Engineer: The target is DNA primase from Alphaproteobacteria, possibly just one domain of it. The site is a patch of helices and adjoining loops, and the binder is an antibody Fv.

Target sequence: MSGLYSGGQPDRLRRVDFAAINRAALRNALGVVRGLLPDGRLEGHEYAFRNPLRPDKRFGSAKVNILNGRWADFATGDGGGDLVSLAAFVSGLPQREAAIRLAQSLGVSPWA

Starting Fv: VH: QVQLQQPGAELVKPGASVKLSCKASGYTFSRYNIHWVKQRPGHGLEWIGEILNIFGIINYNEKIQKKATLTADKSSSTAFMQLSSLTSEDSAVYYCARMERGGLLGVWGAGTTVTVSS VL: DILLTQSPAILSVSPGERVSFSCRASQSVDNRLHWYQQRTNGSPRLLIKYASTLESGIPSRFSGSGSGTDFTLSINSVESEDIANYYCQQTYDYPFTFGSGTKLEIK

This is the structural model for those sequences.
Amino acid sequence: MSGLYSGGQPDRLRRVDFAAINRAALRNALGVVRGLLPDGRLEGHEYAFRNPLRPDKRFGSAKVNILNGRWADFATGDGGGDLVSLAAFVSGLPQREAAIRLAQSLGVSPWA
Amino acid sequence: QVQLQQPGAELVKPGASVKLSCKASGYTFSRYNIHWVKQRPGHGLEWIGEILNIFGIINYNEKIQKKATLTADKSSSTAFMQLSSLTSEDSAVYYCARMERGGLLGVWGAGTTVTVSS
Amino acid sequence: DILLTQSPAILSVSPGERVSFSCRASQSVDNRLHWYQQRTNGSPRLLIKYASTLESGIPSRFSGSGSGTDFTLSINSVESEDIANYYCQQTYDYPFTFGSGTKLEIK
């Protein structure tokens, strides 16, 4: 039984430390992207995947760079600058909610 | 077609446990999160918790007395909720629902009616 | 916990009338407020997401508005199939919570 609830202060009032979460995610970038996108393949420093919003798209039109977390699907125009934005895209959650859950998955605090 | 299959009814004795199933079909189970919602007559809808398959975590409503343990089996595409130490207050309809992209509960099971009686 | 207060508890209207359902949050939920319909003996069905976005397959007579703490679901011309309970839900903060519901009856 664990939630994101921290004692004394409601989660909605706490600032999310996006930079810290992204740094933690990058320390294990391949593990994070494999968890989010299990059908992908690492090709050098880029993890190629099928865009989950377009399952009929050709494999490999979407990629995430595991060194910096930048990602894009050049066929659809979807993209983002970090692994938190990728988590939000894959999960369909707003960035704040995706960041909190990614932090929980990584075992780190999401709070500033 | 996306479906969540739940058994219709469970009759159980006070103090016992029951394990409710929610079998997913028509989509890739590991790509979507599952939520559980309780509905008692006169009490509306109450969020129990979520299985966040995408992140590999489980969250519970901490304001409710702990009754539920959520699990998932990827090989059978089935989410489970075990309810323990049952009392008459646990008699309710229990729904599973798939969170859609966008964070919303767009696909619901038909619900399992749990009746706790001696 | 974020309390969602739905009023009134029961709405009784004639077919073809416009009806509005109120949901007030105890604190801002931004636009993370969603509306569900539950017919007798049925499962909840998502109607409106993010306060104002109509879910695919939902008739255009349904609409939603509001942000922050005050939200409204509207049906511009009520039909007999709209007899149901209507619930709002917030997904802004844990635990996620539902309103107590408003029952729509047709006179």

How do they meet?

Analyst: Every structure and outcome here is a prediction, with no binding measurements behind it. H: and L: mark the heavy and light chains, target residues have no prefix, and numbering runs sequentially along each chain. CDR-H2 lies against helical residues including L36, S91 and R101, CDR-H3 meets the loop at G92 and L93, and CDR-L3 reaches R12 and R101. Each variant is compared with the reference, the best design so far.

Engineer: Is the H:G56N variant predicted to strengthen or weaken binding?

Analyst: Predicted to strengthen it, so it becomes the reference. Neither residue at this CDR-H2 position steadily touches the target, and L:D93 stops packing against R12, so the contacts don't explain the gain.

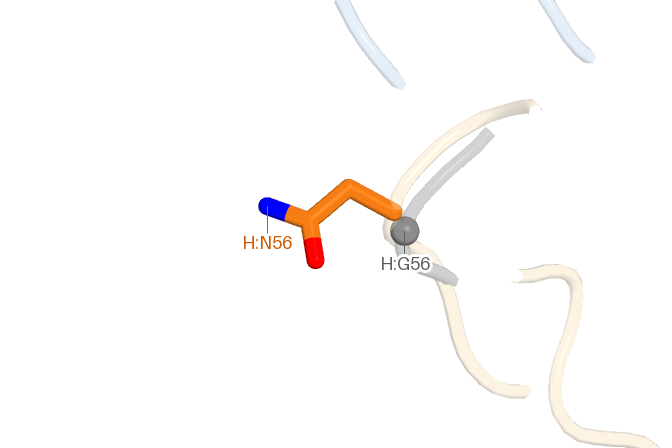
H:G56N, with the old residue gray and the new one orange; target residues, blue in close-ups, are too distant to appear. These views use one predicted model apiece and draw its polar contacts as dashes; the discussion ignores those that don't recur across predictions.

Engineer: True or false: H:I58L/H:G103R/L:F96L would boost affinity.

Analyst: False; predicted affinity goes down, and the reference stays. In CDR-H3, H:R103 packs against L93, which glycine only grazes, and forms a salt bridge with E97. H:L58 gains a backbone hydrogen bond to Q104. However, L:L96 loses a faint touch on R101, H:N59 loses its hydrogen bond to Q104, and L:Y94 switches its own from R101 to E97. Those losses may outweigh the gains.

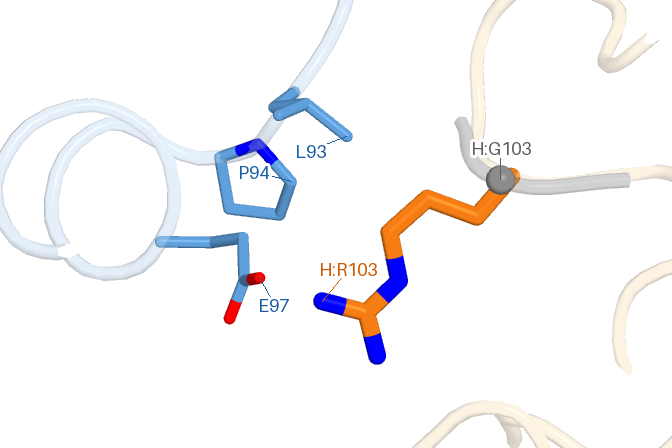
H:G103R with target L93, P94 and E97.

Engineer: Could H:S30G/H:R31S/L:F96P cost the binder some of its grip?

Analyst: Yes, the modelled grip loosens greatly, leaving no reliable placement. In the reference's CDR-H1, H:S30 brushes P38 and H:R31 forms a salt bridge with D39. Serine cannot supply that charge, and proline may distort CDR-L3, but their effects can't be separated.

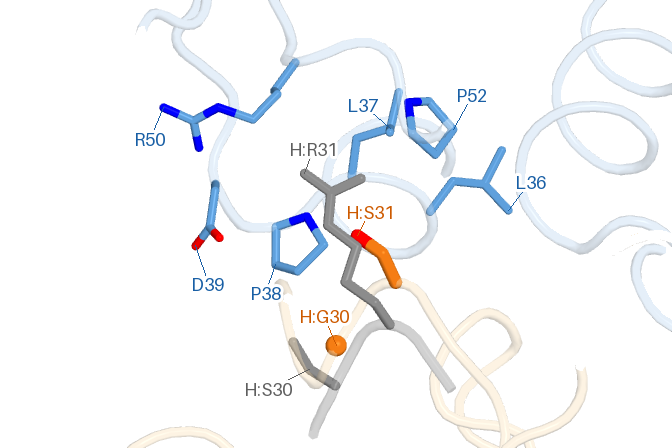
H:S30G/H:R31S with target P38, D39, R50 and P52.

Engineer: Tighter or looser binding after H:R31N/H:I54H/H:N59Q?

Analyst: Much looser in the prediction, with the new contacts uncertain. The replacements remove the charge facing D39, put a polar ring where H:I54 rests on S91, and lengthen the amide that bonds to Q104. Any of these could contribute.

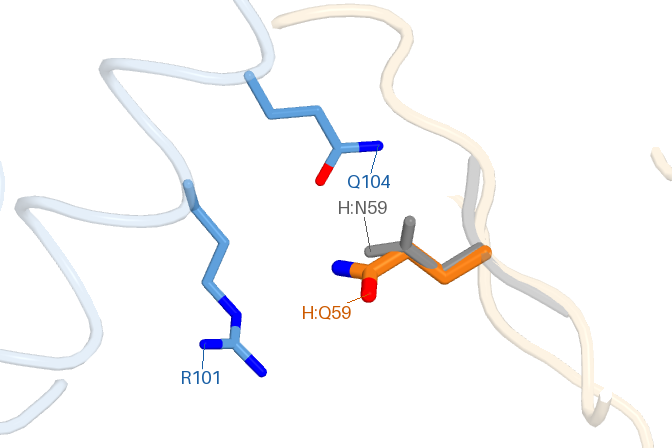
H:N59Q, overlaid on the reference pose, with target R101 and Q104.

Engineer: Good or bad for binding: H:N59F/L:F96L?

Analyst: Very bad for predicted binding, and no trustworthy pose emerges. Phenylalanine's side chain cannot reproduce the hydrogen bond from H:N59 to Q104, and leucine removes a ring at the edge of R101. L:F96L also appears in an earlier setback, though never alone.

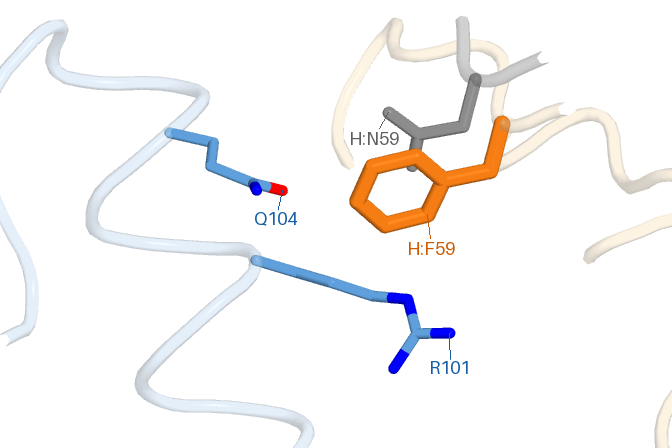
H:N59F with target R101 and Q104.

Engineer: Does H:L52Y/H:R101N/H:G102S improve binding?

Analyst: No, it makes computed binding far worse, and the Fv's position is unresolved. In the reference, H:L52 leans on target R101. The binder's own H:R101 lies against L53 and G92 and hydrogen-bonds to the F89 backbone, while H:G102 pairs backbones with G92. Asparagine may be too short to keep that reach, and the other replacements add bulk.

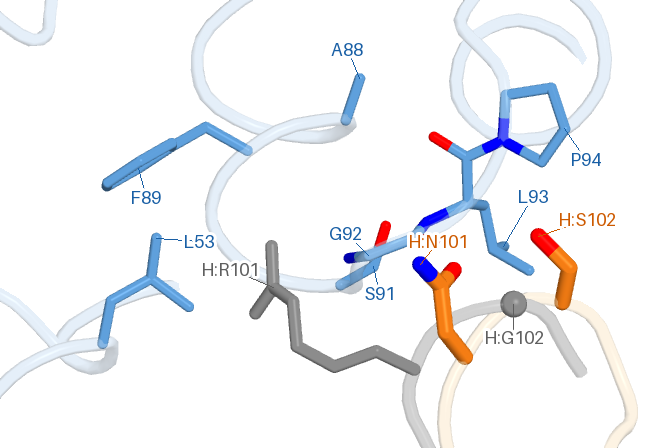
H:R101N/H:G102S, overlaid on the reference pose, with target L53, F89 and G92.

Engineer: Is H:F55L/H:I57T/L:D93E predicted to strengthen or weaken binding?

Analyst: Predicted to weaken it sharply, with no dependable pose. In the reference, H:F55 nestles among L36, A87, S91, A98, R101 and L102, and H:I57 covers R101, Q104 and S105. Smaller side chains plausibly leave these surfaces underfilled. L:D93 only skims R12, and glutamate keeps its charge.

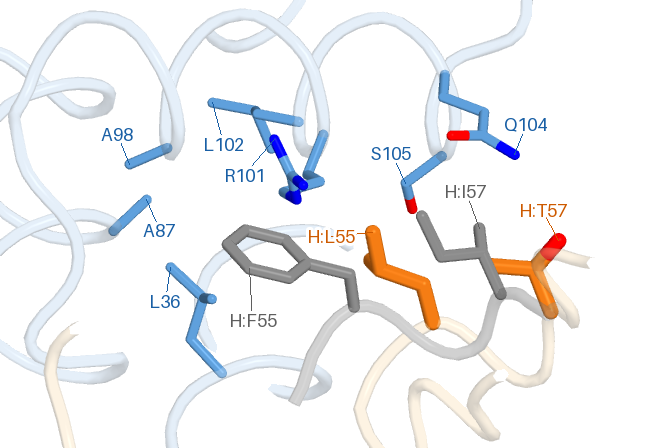
H:F55L/H:I57T, overlaid on the reference pose, with target L36, A87, R101, L102 and Q104.

Engineer: True or false: H:L52I/H:R101K/L:Y92W would boost affinity.

Analyst: False; expected affinity falls steeply, and the docking becomes uncertain. Each replacement keeps its chemical class but changes shape. Isoleucine branches earlier beside target R101, lysine lacks arginine's flat hydrogen-bonding group near F89, and tryptophan enlarges the ring against R12. Shape may matter at any of them.

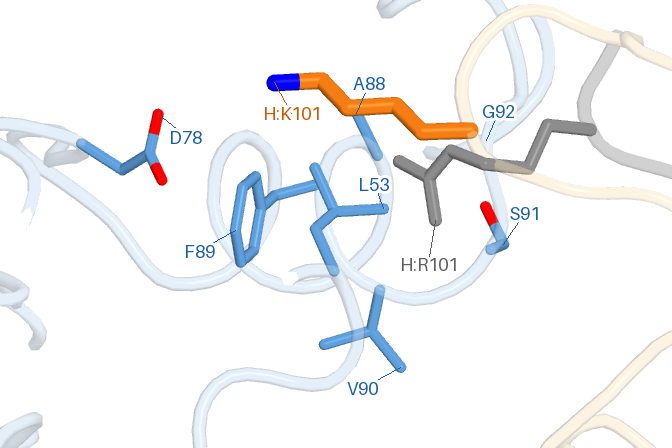
H:R101K with target L53, F89, V90 and G92.

Engineer: Could H:F55V/H:G102A/L:F96H cost the binder some grip?

Analyst: Yes, the predicted grip loosens severely, and no clear arrangement remains. Valine probably cannot fill the H:F55 pocket, alanine may hinder the backbone approach to G92, and histidine adds polarity near R101. No single cause is isolated.

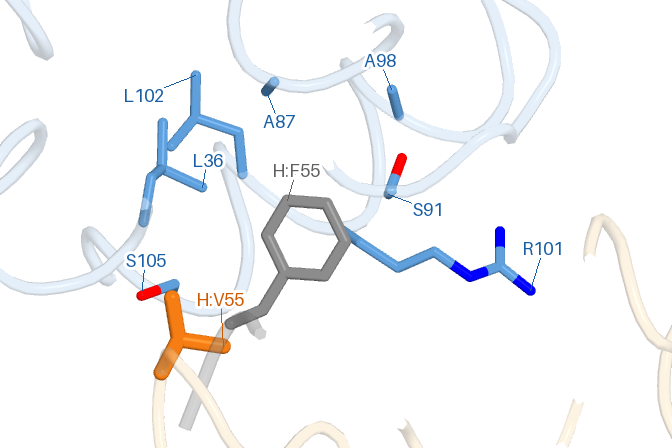
H:F55V, overlaid on the reference pose, with target L36, A87, A98 and L102.

Engineer: Tighter or looser after H:E100D?

Analyst: Far looser, as modelled, without a credible pose. H:E100 has no stable contact with the target, so the interface offers no explanation. A shorter acid might alter how CDR-H3 holds its shape.

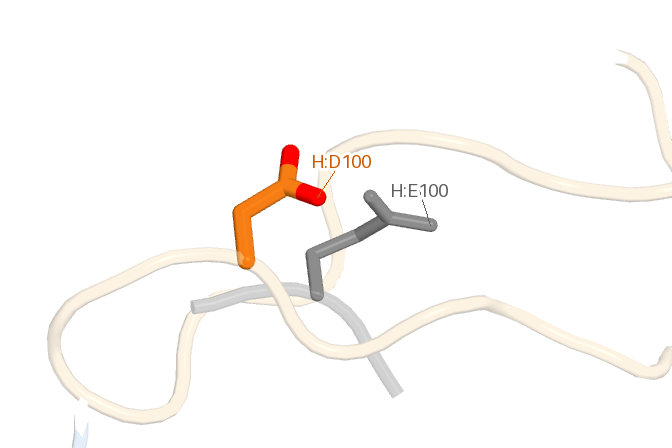
H:E100D, with no target residue near enough to draw.

Engineer: Good or bad for binding: L:T91D/L:Y94L?

Analyst: Good, by prediction, and both CDR-L3 replacements join the reference. L:L94 gives up tyrosine's hydrogen bond to R101 but still packs there, and also reaches the target's leucine L4, a suitable nonpolar partner. Neither L:T91 nor L:D91 holds a target contact. The H:G102 backbone bond moves from G92 to S91, and L:R32 bonds to the G92 backbone. Either replacement could be responsible.

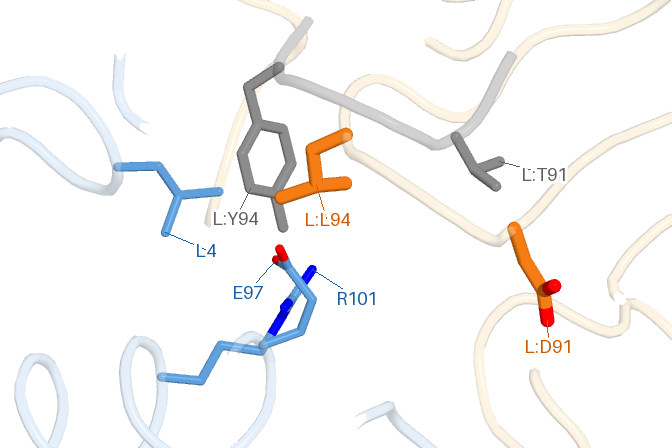
L:T91D/L:Y94L with target L4, E97 and R101.

Engineer: Does L:E55V improve binding?

Analyst: No, it makes predicted binding worse, so glutamate stays. This CDR-L2 position has no lasting target contact either way. Elsewhere, H:I54 gains packing on V90 and L:D93 on R12, but hydrogen bonds vanish between H:F55 and S105, H:G102 and S91, and L:R32 and G92. The effect seems indirect.

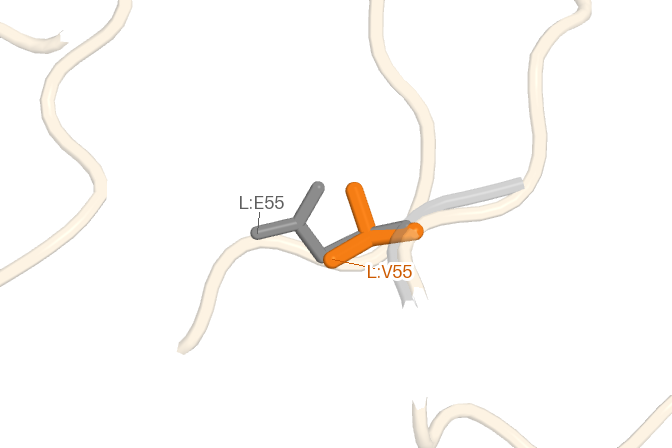
L:E55V, with the old binder overlaid on the new pose and no target residue in range.

Engineer: Is H:I58L/H:E100D predicted to strengthen or weaken binding?

Analyst: Predicted to weaken it greatly. H:L58, like isoleucine, only grazes Q104, and H:D100 now brushes G92. The pose shifts, adding packing on V90 and L93 and returning the H:G102 bond to G92, while L:R32 loses its bond there. H:E100D is the likelier culprit, since it also hurts alone.

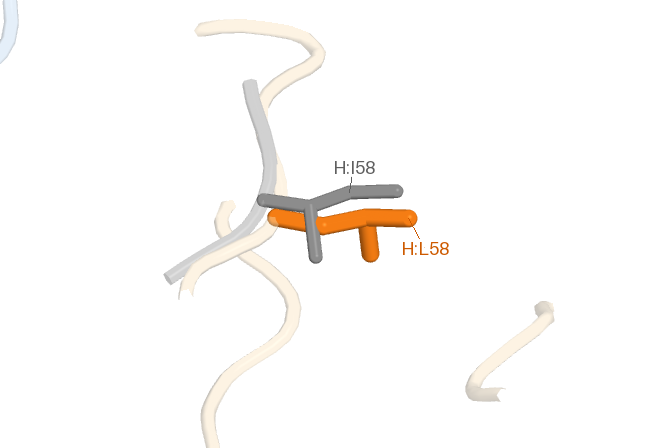
H:I58L, with no target residue close enough to show.

Engineer: True or false: H:I54V/H:I57H would boost affinity.

Analyst: False; computed affinity drops a long way, and the complex is poorly defined. Valine trims the side chain resting on S91, while histidine puts a polar ring where isoleucine lies along R101, Q104 and S105. Either may spoil the fit around H:F55.

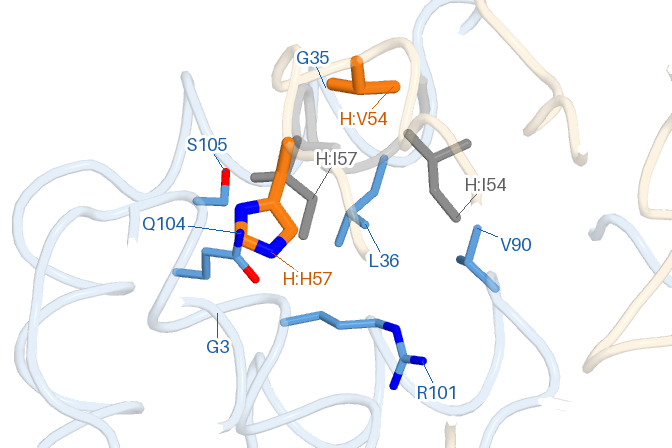
H:I54V/H:I57H, overlaid on the reference pose, with target V90, R101, Q104 and S105.

Engineer: Could H:F55Y cost the binder some grip?

Analyst: Yes, the modelled grip loosens drastically, with no convincing placement. Tyrosine adds only a hydroxyl, but the pocket lined by L36, A87 and L102 is largely nonpolar. It probably lacks either room or a hydrogen-bond partner for that group.

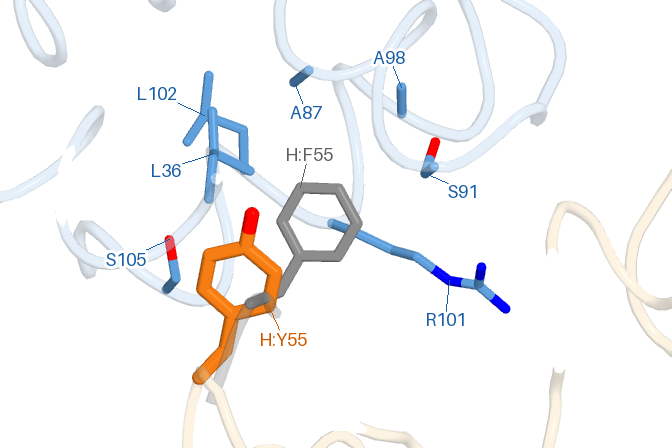
H:F55Y with target L36, A87, S91 and L102.

Engineer: Tighter or looser after H:L52D/H:I58L/H:G103R?

Analyst: Much tighter in the prediction, and this becomes the reference. H:D52 trades leucine's packing on target R101 for a salt bridge. H:R103, where glycine has no steady partner, lies on L93 and pairs with E97, though it also nears the positive R101. H:L58 still just skims Q104. The pose shifts, bringing H:F55 onto A98 and L:Y92 onto R12, while hydrogen bonds from H:N59, H:G102 and L:R32 are lost.

H:I58L/H:G103R also appears in a losing variant, with L:F96L. The new aspartate may offset the repulsion between the arginines, but the light chain differs too, so H:L52D cannot take sole credit.

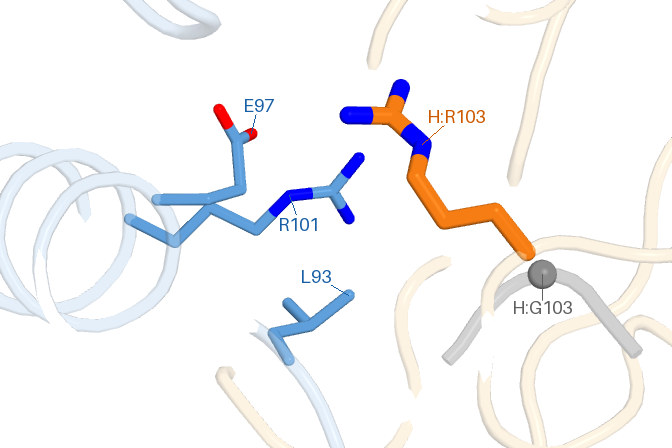
H:G103R with target L93, E97 and R101.

Engineer: Good or bad for binding: H:I54N/H:G102Q?

Analyst: Very bad, as predicted, and the Fv cannot be placed reliably. Asparagine makes the nonpolar contact against S91 polar, and glutamine adds bulk where glycine brushes G92. Either could disturb the fit.

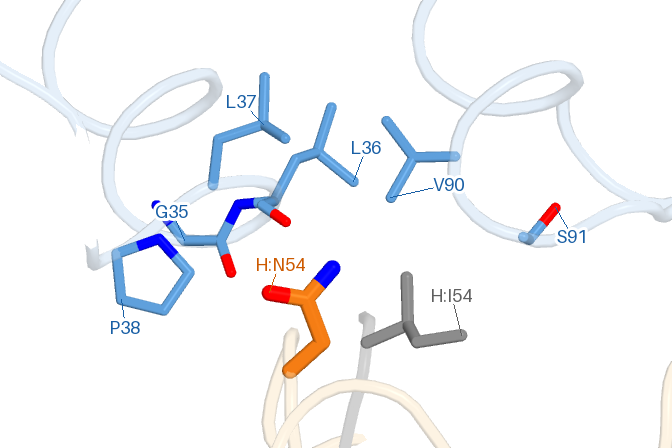
H:I54N, overlaid on the reference pose, with target L36, V90 and S91.

Engineer: Which design is best overall?

Analyst: The one carrying H:L52D/H:G56N/H:I58L/H:G103R/L:T91D/L:Y94L. It is predicted to bind far better than the start, with a confidently modelled interface.

Final Fv: VH: QVQLQQPGAELVKPGASVKLSCKASGYTFSRYNIHWVKQRPGHGLEWIGEIDNIFNILNYNEKIQKKATLTADKSSSTAFMQLSSLTSEDSAVYYCARMERGRLLGVWGAGTTVTVSS VL: DILLTQSPAILSVSPGERVSFSCRASQSVDNRLHWYQQRTNGSPRLLIKYASTLESGIPSRFSGSGSGTDFTLSINSVESEDIANYYCQQDYDLPFTFGSGTKLEIK

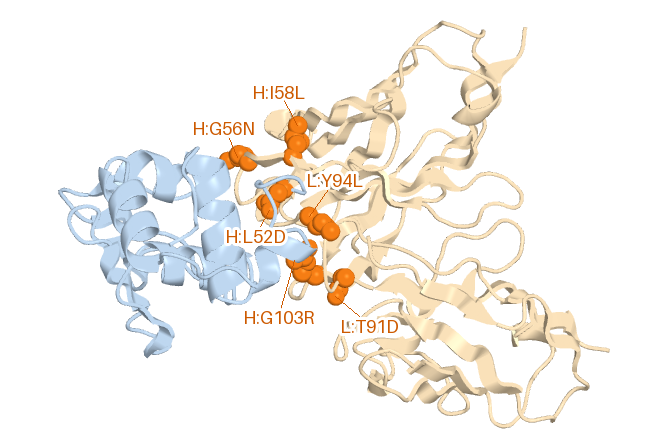
The final complex, with the target pale blue, the binder pale orange and side chains that differ from the start as orange spheres.

Engineer: What does this target want from a binder?

Analyst: The predictions favor phenylalanine at H:55 in the pocket formed by L36, A87, A98 and L102, flanked by nonpolar H:I54 and H:I57. They favor complementary charges beside it, with H:E50 and H:D52 on target R101, and H:R103 reaching E97 across L93. H:R101 bonds to the F89 backbone, next to a compact H:G102. At the edges, H:R31 now meets the R50 backbone and P52, and the L:Y92 ring rests on R12.

The clearest things to avoid are H:F55Y, H:E100D and L:E55V, each unfavorable alone, even though those glutamates have no steady target contact. Shrinking H:F55, enlarging H:G102, or replacing H:R31, H:R101, L:F96 or the flanking isoleucines also looks risky, although that evidence comes only from combined replacements.